# Side-chain replacements in a minibinder against penicillinase repressor

The target is a bacterial penicillinase repressor. The site spans a helical face, the neighboring strands and nearby loops, and mixes nonpolar patches with basic side chains.

Target sequence: MPKRLDRQLTDLELELMQLVWRLGECTIRDVYEALPQGRDLAYTTVATMIKILEQKGAVTCQKKDRAITVKPRIERSQYESASLRHLNERVFQGDATTMVTRLLDESELTVEELKSLRKLLDERLRS

Starting minibinder: GKKYTMRDFFEAFKNGDDELFEKIFRELFGISDDVSDDEVDDLFDDFIFENDELFKEFREEAFDQ

Co-folded model of the target and the binder:
Amino acid sequence: MPKRLDRQLTDLELELMQLVWRLGECTIRDVYEALPQGRDLAYTTVATMIKILEQKGAVTCQKKDRAITVKPRIERSQYESASLRHLNERVFQGDATTMVTRLLDESELTVEELKSLRKLLDERLRS
Amino acid sequence: GKKYTMRDFFEAFKNGDDELFEKIFRELFGISDDVSDDEVDDLFDDFIFENDELFKEFREEAFDQ
Repeated sequence: MPKRLDRQLTDLELELMQLVWRLGECTIRDVYEALPQGRDLAYTTVATMIKILEQKGAVTCQKKDRAITVKPRIERSQYESASLRHLNERVFQGDATTMVTRLLDESELTVEELKSLRKLLDERLRS
Repeated sequence: GKKYTMRDFFEAFKNGDDELFEKIFRELFGISDDVSDDEVDDLFDDFIFENDELFKEFREEAFDQ
């Protein structure tokens, strides 16, 4: 049995996982109907991808009444943290300062967002 | 009689031919034309979630390539 690896979700799998995190406990039909306007995915593709997410351990699925109920098994923040750790180790060789610097250089953060980040850093320095 | 095989089923899905895929699904599983598209979706959910070995083959042929 393969081990579950959160950071190995494909782009399509992650796109659907984003919907599951937003919706919380939902049905496959709910996920399908939450697709952005103009997203061209068949219902059967969505259902298949939800099953793949279950096999990867990202969601749990249970048949309730006549529908398949889906809910996240992993938290969004846990997936985000694991992905950042993987990127830091594999690309930035453990240099988190460089990784953060590159993110800031490549981001279009507003002044308000920058002020929020400064506040977080100040709080961490006091803790 | 059936005109399609399981291989045709996998190929239609892999190729993104949604119309053919649904036609093949209906024919392979004996689903009448009178069954609504929503009910076919429910039946497809049952196929996907109730048969782990068949889904494993489906996934390997349709997605992991």

All structures are computed, and whether a change strengthens or weakens binding is a prediction untested by experiment. Each variant is made from the current lead, initially the starting design, and compared with it.

## Contacts along the target's helices and strands

F63T, in binder helix 4, is predicted to be neutral. The phenylalanine rests against target T48, M49 and I52, whereas threonine hydrogen-bonds to target K56. Other contacts form and break across the interface, perhaps offsetting one another, and the starting design remains the lead.

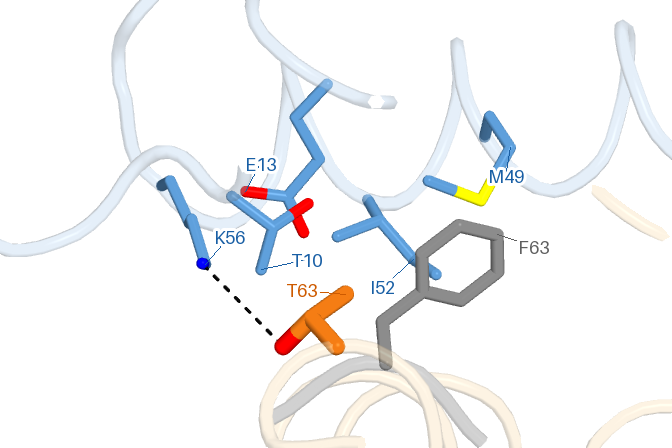
Binder F63T near target M49, I52 and K56, with the old binder overlaid on the new pose, the old side chain gray, the new one orange and target residues blue. These views use one predicted model apiece and draw its polar contacts as dashes; the text follows the consensus of the predictions, so the two can differ.

The combination of D18L, F44Q and R59W brings a large predicted loss. In the lead, binder D18 lies against target A42, binder F44 against target T44 and A47, and binder R59 against target I52 while hydrogen-bonding to Q55. The variant cannot be placed reliably, and no single replacement can be blamed.

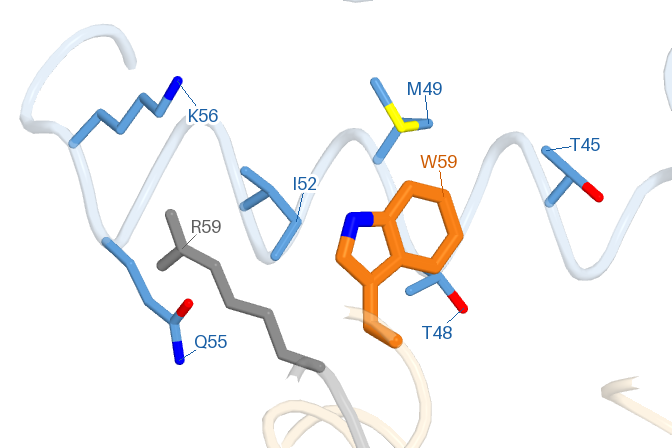
Binder R59W with target T48, I52, Q55 and K56.

D45F, in binder helix 3, is predicted to be strongly deleterious. The aspartate hydrogen-bonds to target Y43 and contacts target I68. The new binding mode is uncertain, but phenylalanine cannot make that hydrogen bond and may be too bulky.

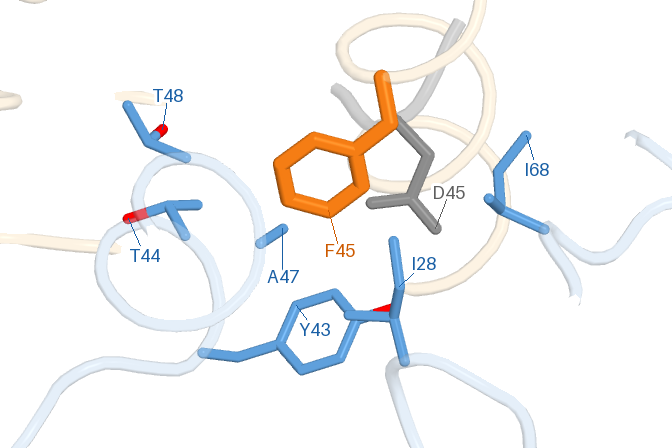
Binder D45F with target I28, Y43, A47 and I68.

With I48D, predicted binding is much weaker. Binder I48, in helix 3, lies against target K51. Aspartate might in principle pair with that lysine, but no reliable complex emerges, suggesting that nonpolar contact matters more here than complementary charge.

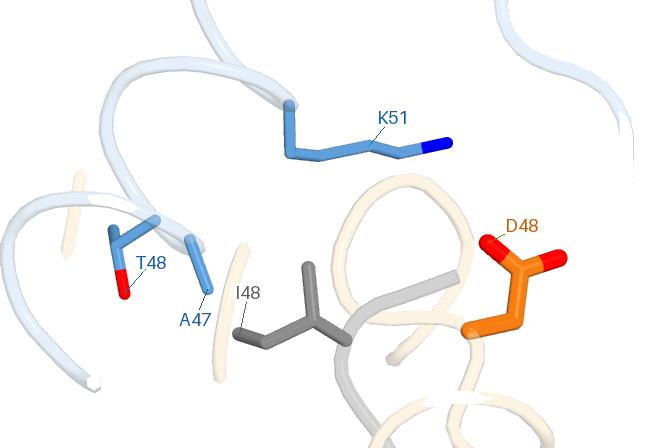
Binder I48D, overlaid on the lead's pose, with target A47, T48 and K51.

F49K is computed to be highly unfavorable. Binder F49, also in helix 3, nestles among target I28, I50, K51, C61 and I68. The variant has no dependable pose, plausibly because it puts a positive charge into a largely nonpolar pocket beside a lysine.

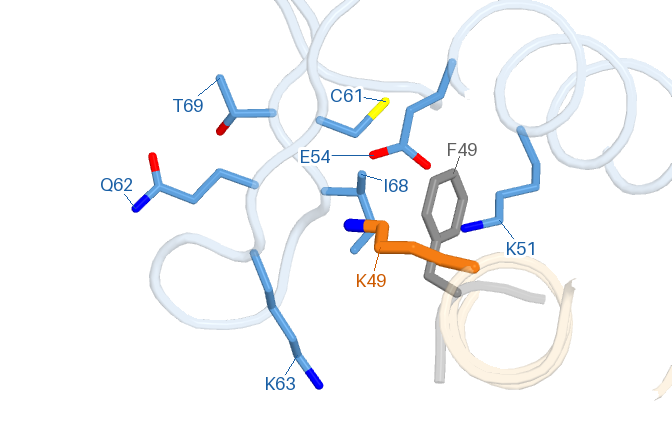
Binder F49K, overlaid on the lead's pose, with target K51, E54, C61 and I68.

F21L, in binder helix 2, gives a poorer predicted binder. Phenylalanine covers target T44, which the smaller leucine only grazes, so reduced packing is a likely cause. Binder E50 also loses its salt bridge to target K63, although binder D64 gains one to target R7.

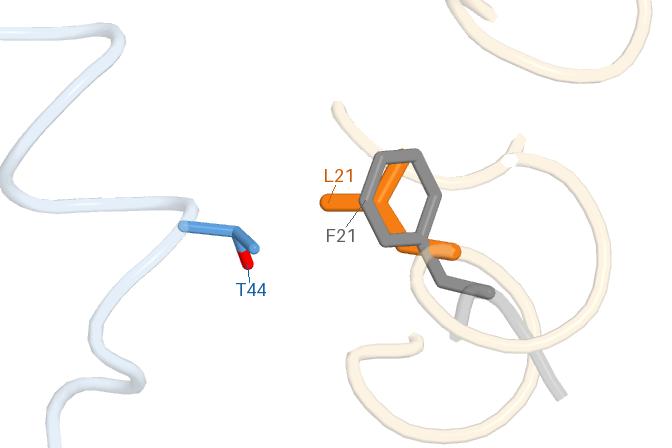
Binder F21L with target T44.

## Binder helix 3

D42E is predicted to be neutral. Binder D42 scarcely reaches target R66, while the longer glutamate forms a salt bridge with it. Water competes for exposed charges, which may explain why the pairing adds little. The starting design is still the lead.

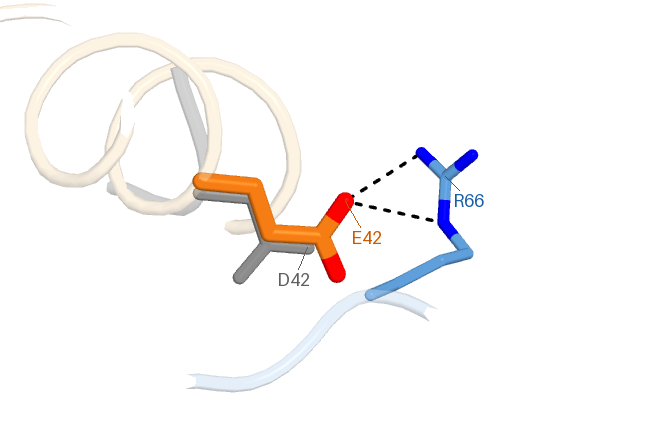
Binder D42E with target R66.

F44I yields a predicted gain and becomes the current lead. Binder F44 contacts target T44 and A47, yet isoleucine makes no persistent target contact. Instead the binder shifts, and its D18 hydrogen-bonds to the backbone of target Y43 and T44, while salt bridges to target K51 and K63 are lost. Removing the ring may allow a better seating against the start of this target helix.

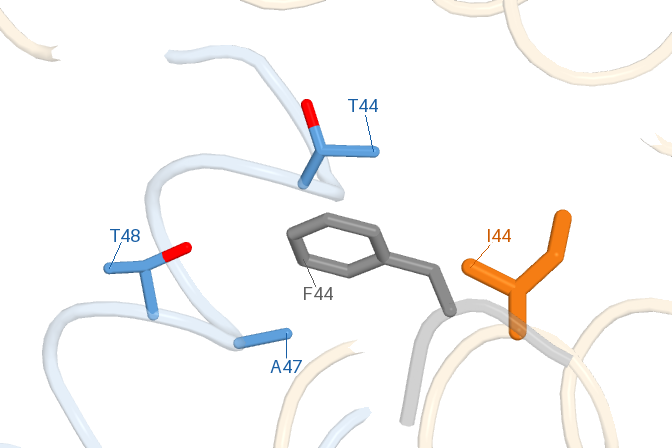
Binder F44I with target T44, A47 and T48.

Predicted binding is weaker with F49Y. The binder's tyrosine keeps contact with target K51, C61 and I68 and hydrogen-bonds to target E54, but loses I28 and I50. As with lysine, a polar group appears to suit this pocket less well than a plain aromatic ring.

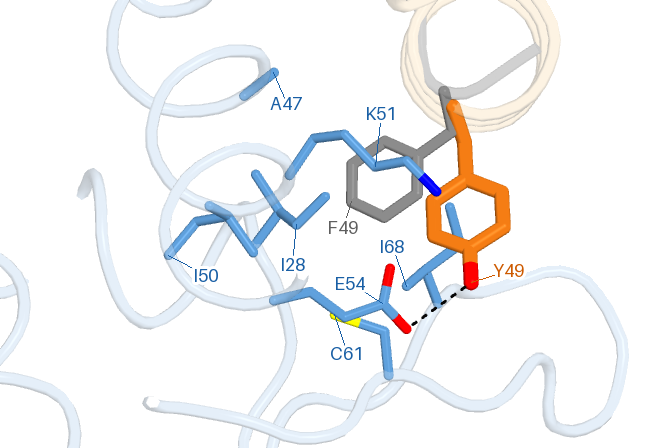
Binder F49Y with target I28, I50, E54, C61 and I68.

D42N is predicted to be beneficial and is carried forward. In the current lead, binder D42 forms a salt bridge with target R66. Asparagine instead hydrogen-bonds to the backbone of R66 and contacts target A67, while binder R59 gains contact with target M49. An amide can donate a hydrogen bond, as neither acidic residue tried here can, which may account for the gain.

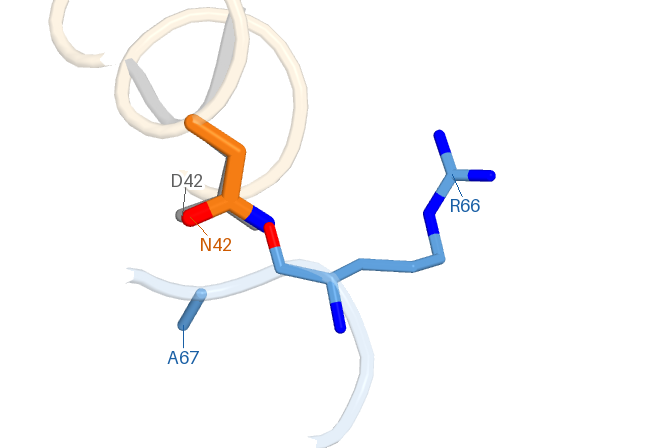
Binder D42N with target R66 and A67.

## Binder loops and the adjoining helices

D34S leaves predicted binding essentially unchanged and is not adopted. Neither side chain at this binder loop position has a lasting target contact.

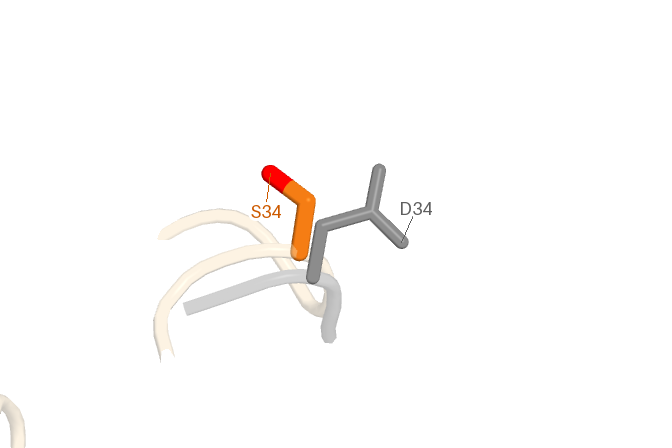
Binder D34S, with no target residue close enough to be drawn.

Together, D45N, R59A and F63Y are computed to be favorable, and this variant becomes the lead. Binder N45 keeps the hydrogen bond to target Y43 and the contact with target I28. Binder A59 gives up most of the arginine's packing on target T48, M49 and I52. Binder Y63 retains the ring's contacts, now with target L12 and T45, and adds L41. The gain cannot be assigned to any one replacement.

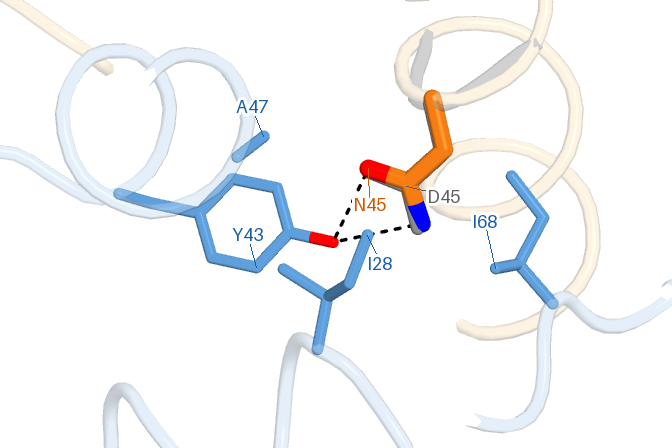
Binder D45N with target I28, Y43, A47 and I68.

G16Q, in a binder loop, is predicted to be neutral. Glycine only brushes target A42, whereas glutamine packs against it and hydrogen-bonds to target T45. These added contacts do not explain the lack of change, and glycine stays.

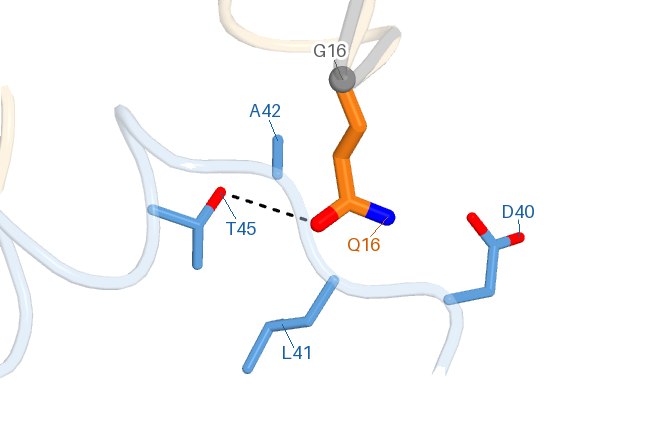
Binder G16Q with target L41, A42 and T45.

E39D, in binder helix 3, brings neither a predicted gain nor a loss. The shorter side chain gives up a salt bridge to target R66, while binder N42 regains contact with target A67. This charge pair seems dispensable, though the lead keeps E39.

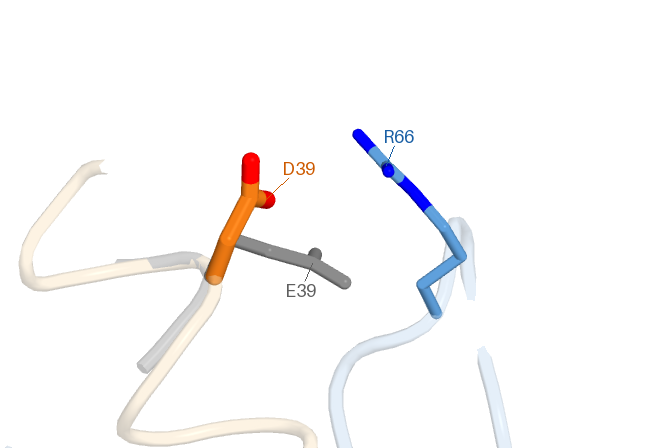
Binder E39D with target R66.

A variant carrying N45G, F49L and A59K is a far poorer predicted binder, and its placement is uncertain. Glycine removes the side chain that bonds to target Y43 and may destabilize binder helix 3. Leucine offers less surface to the pocket at target I28, C61 and I68, and lysine adds charge near target T48 and M49. Their separate effects are unresolved.

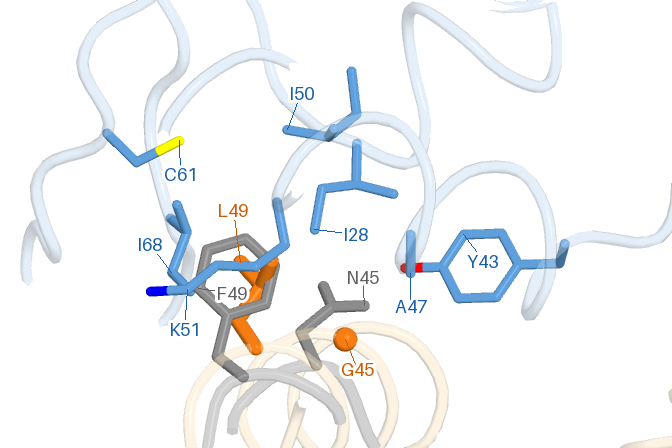
Binder F49L and N45G with target I28, Y43, C61 and I68.

Combining G16Q, D41N and D46T is predicted to be strongly deleterious. Binder Q16 contacts target A42 and bonds to its backbone. Binder N41 loses the aspartate's salt bridge to target R29, and binder T46 exchanges salt bridges to target K63 and R66 for a hydrogen bond to K63. Since G16Q alone is neutral, removal of the two acids is the likelier cause, though their shares are unknown.

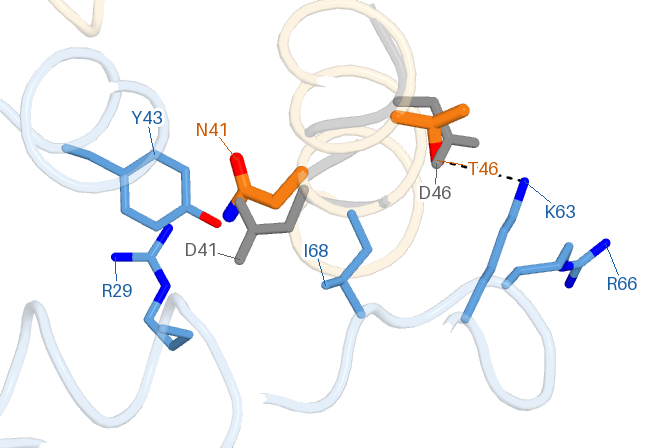
Binder D46T and D41N with target R29, Y43, K63 and R66.

## The end of binder helix 4

Y63M is computed to be neutral and is not kept. Binder Y63 contacts target L12, L41 and T45, of which methionine retains only L12, suggesting that the other two contacts contribute little.

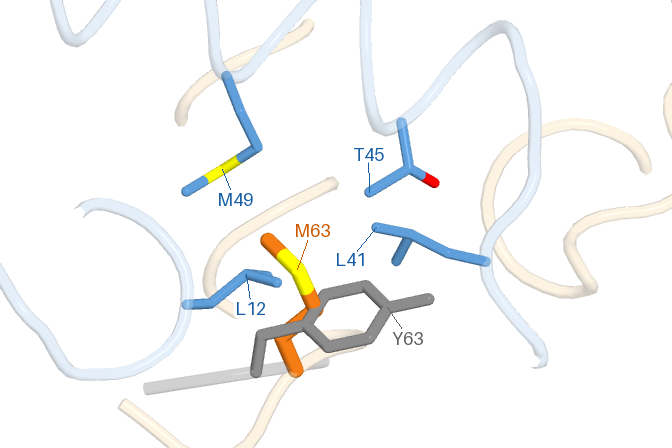
Binder Y63M with target L12, L41, T45 and M49.

With Y63I, predicted binding stays about the same, and the lead is unchanged. The binder's isoleucine keeps target L12 and trades L41 and T45 for M49. Taken with the threonine and methionine variants, this suggests that an aromatic ring is unnecessary here.

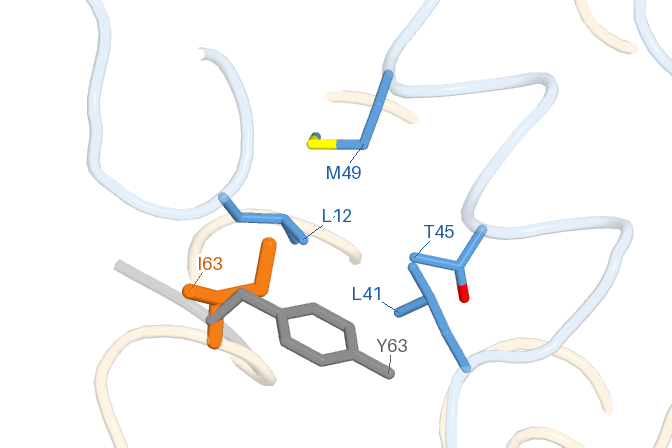
Binder Y63I with target L12, L41, T45 and M49.

## The interface as a whole

The best design carries F44I, D42N, D45N, R59A and F63Y. Its predicted binding is much stronger than that of the starting design, and its interface is modelled with confidence.

Final minibinder: GKKYTMRDFFEAFKNGDDELFEKIFRELFGISDDVSDDEVDNLINDFIFENDELFKEFAEEAYDQ

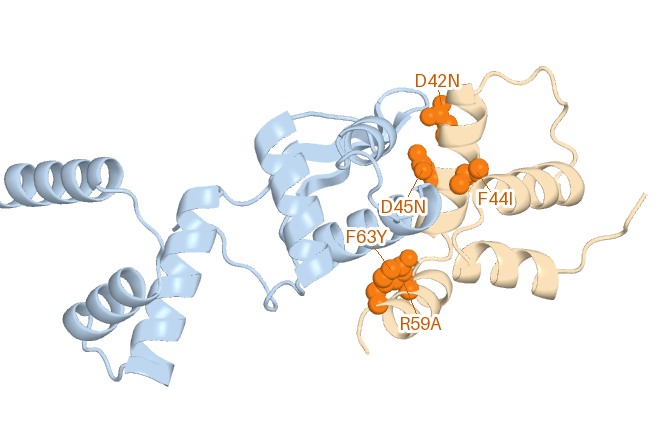
The final complex, with the target pale blue, the binder pale orange and side chains that differ from the start shown as orange spheres.

The predictions favor a nonpolar core on the binder: phenylalanine at 49 in the pocket formed by target I28, K51, C61 and I68, isoleucine at 48 against the target helix, and phenylalanine at 21 over target T44. They disfavor lysine or tyrosine at 49, aspartate at 48 and leucine at 21. At binder position 44 they prefer isoleucine to phenylalanine, in a pose that lets binder D18 bond to the target backbone.

Around this core, the predictions favor asparagine at binder position 42 for the backbone of target R66, and a small hydrogen-bonding side chain rather than phenylalanine at 45 for target Y43. They support keeping binder D41 and D46 opposite target R29, K63 and R66, although these were only replaced together. Alanine at binder position 59 is supported only in combination. Binder positions 16, 34, 39 and 63 tolerate the single replacements tried, so an added surface contact is not by itself expected to strengthen binding.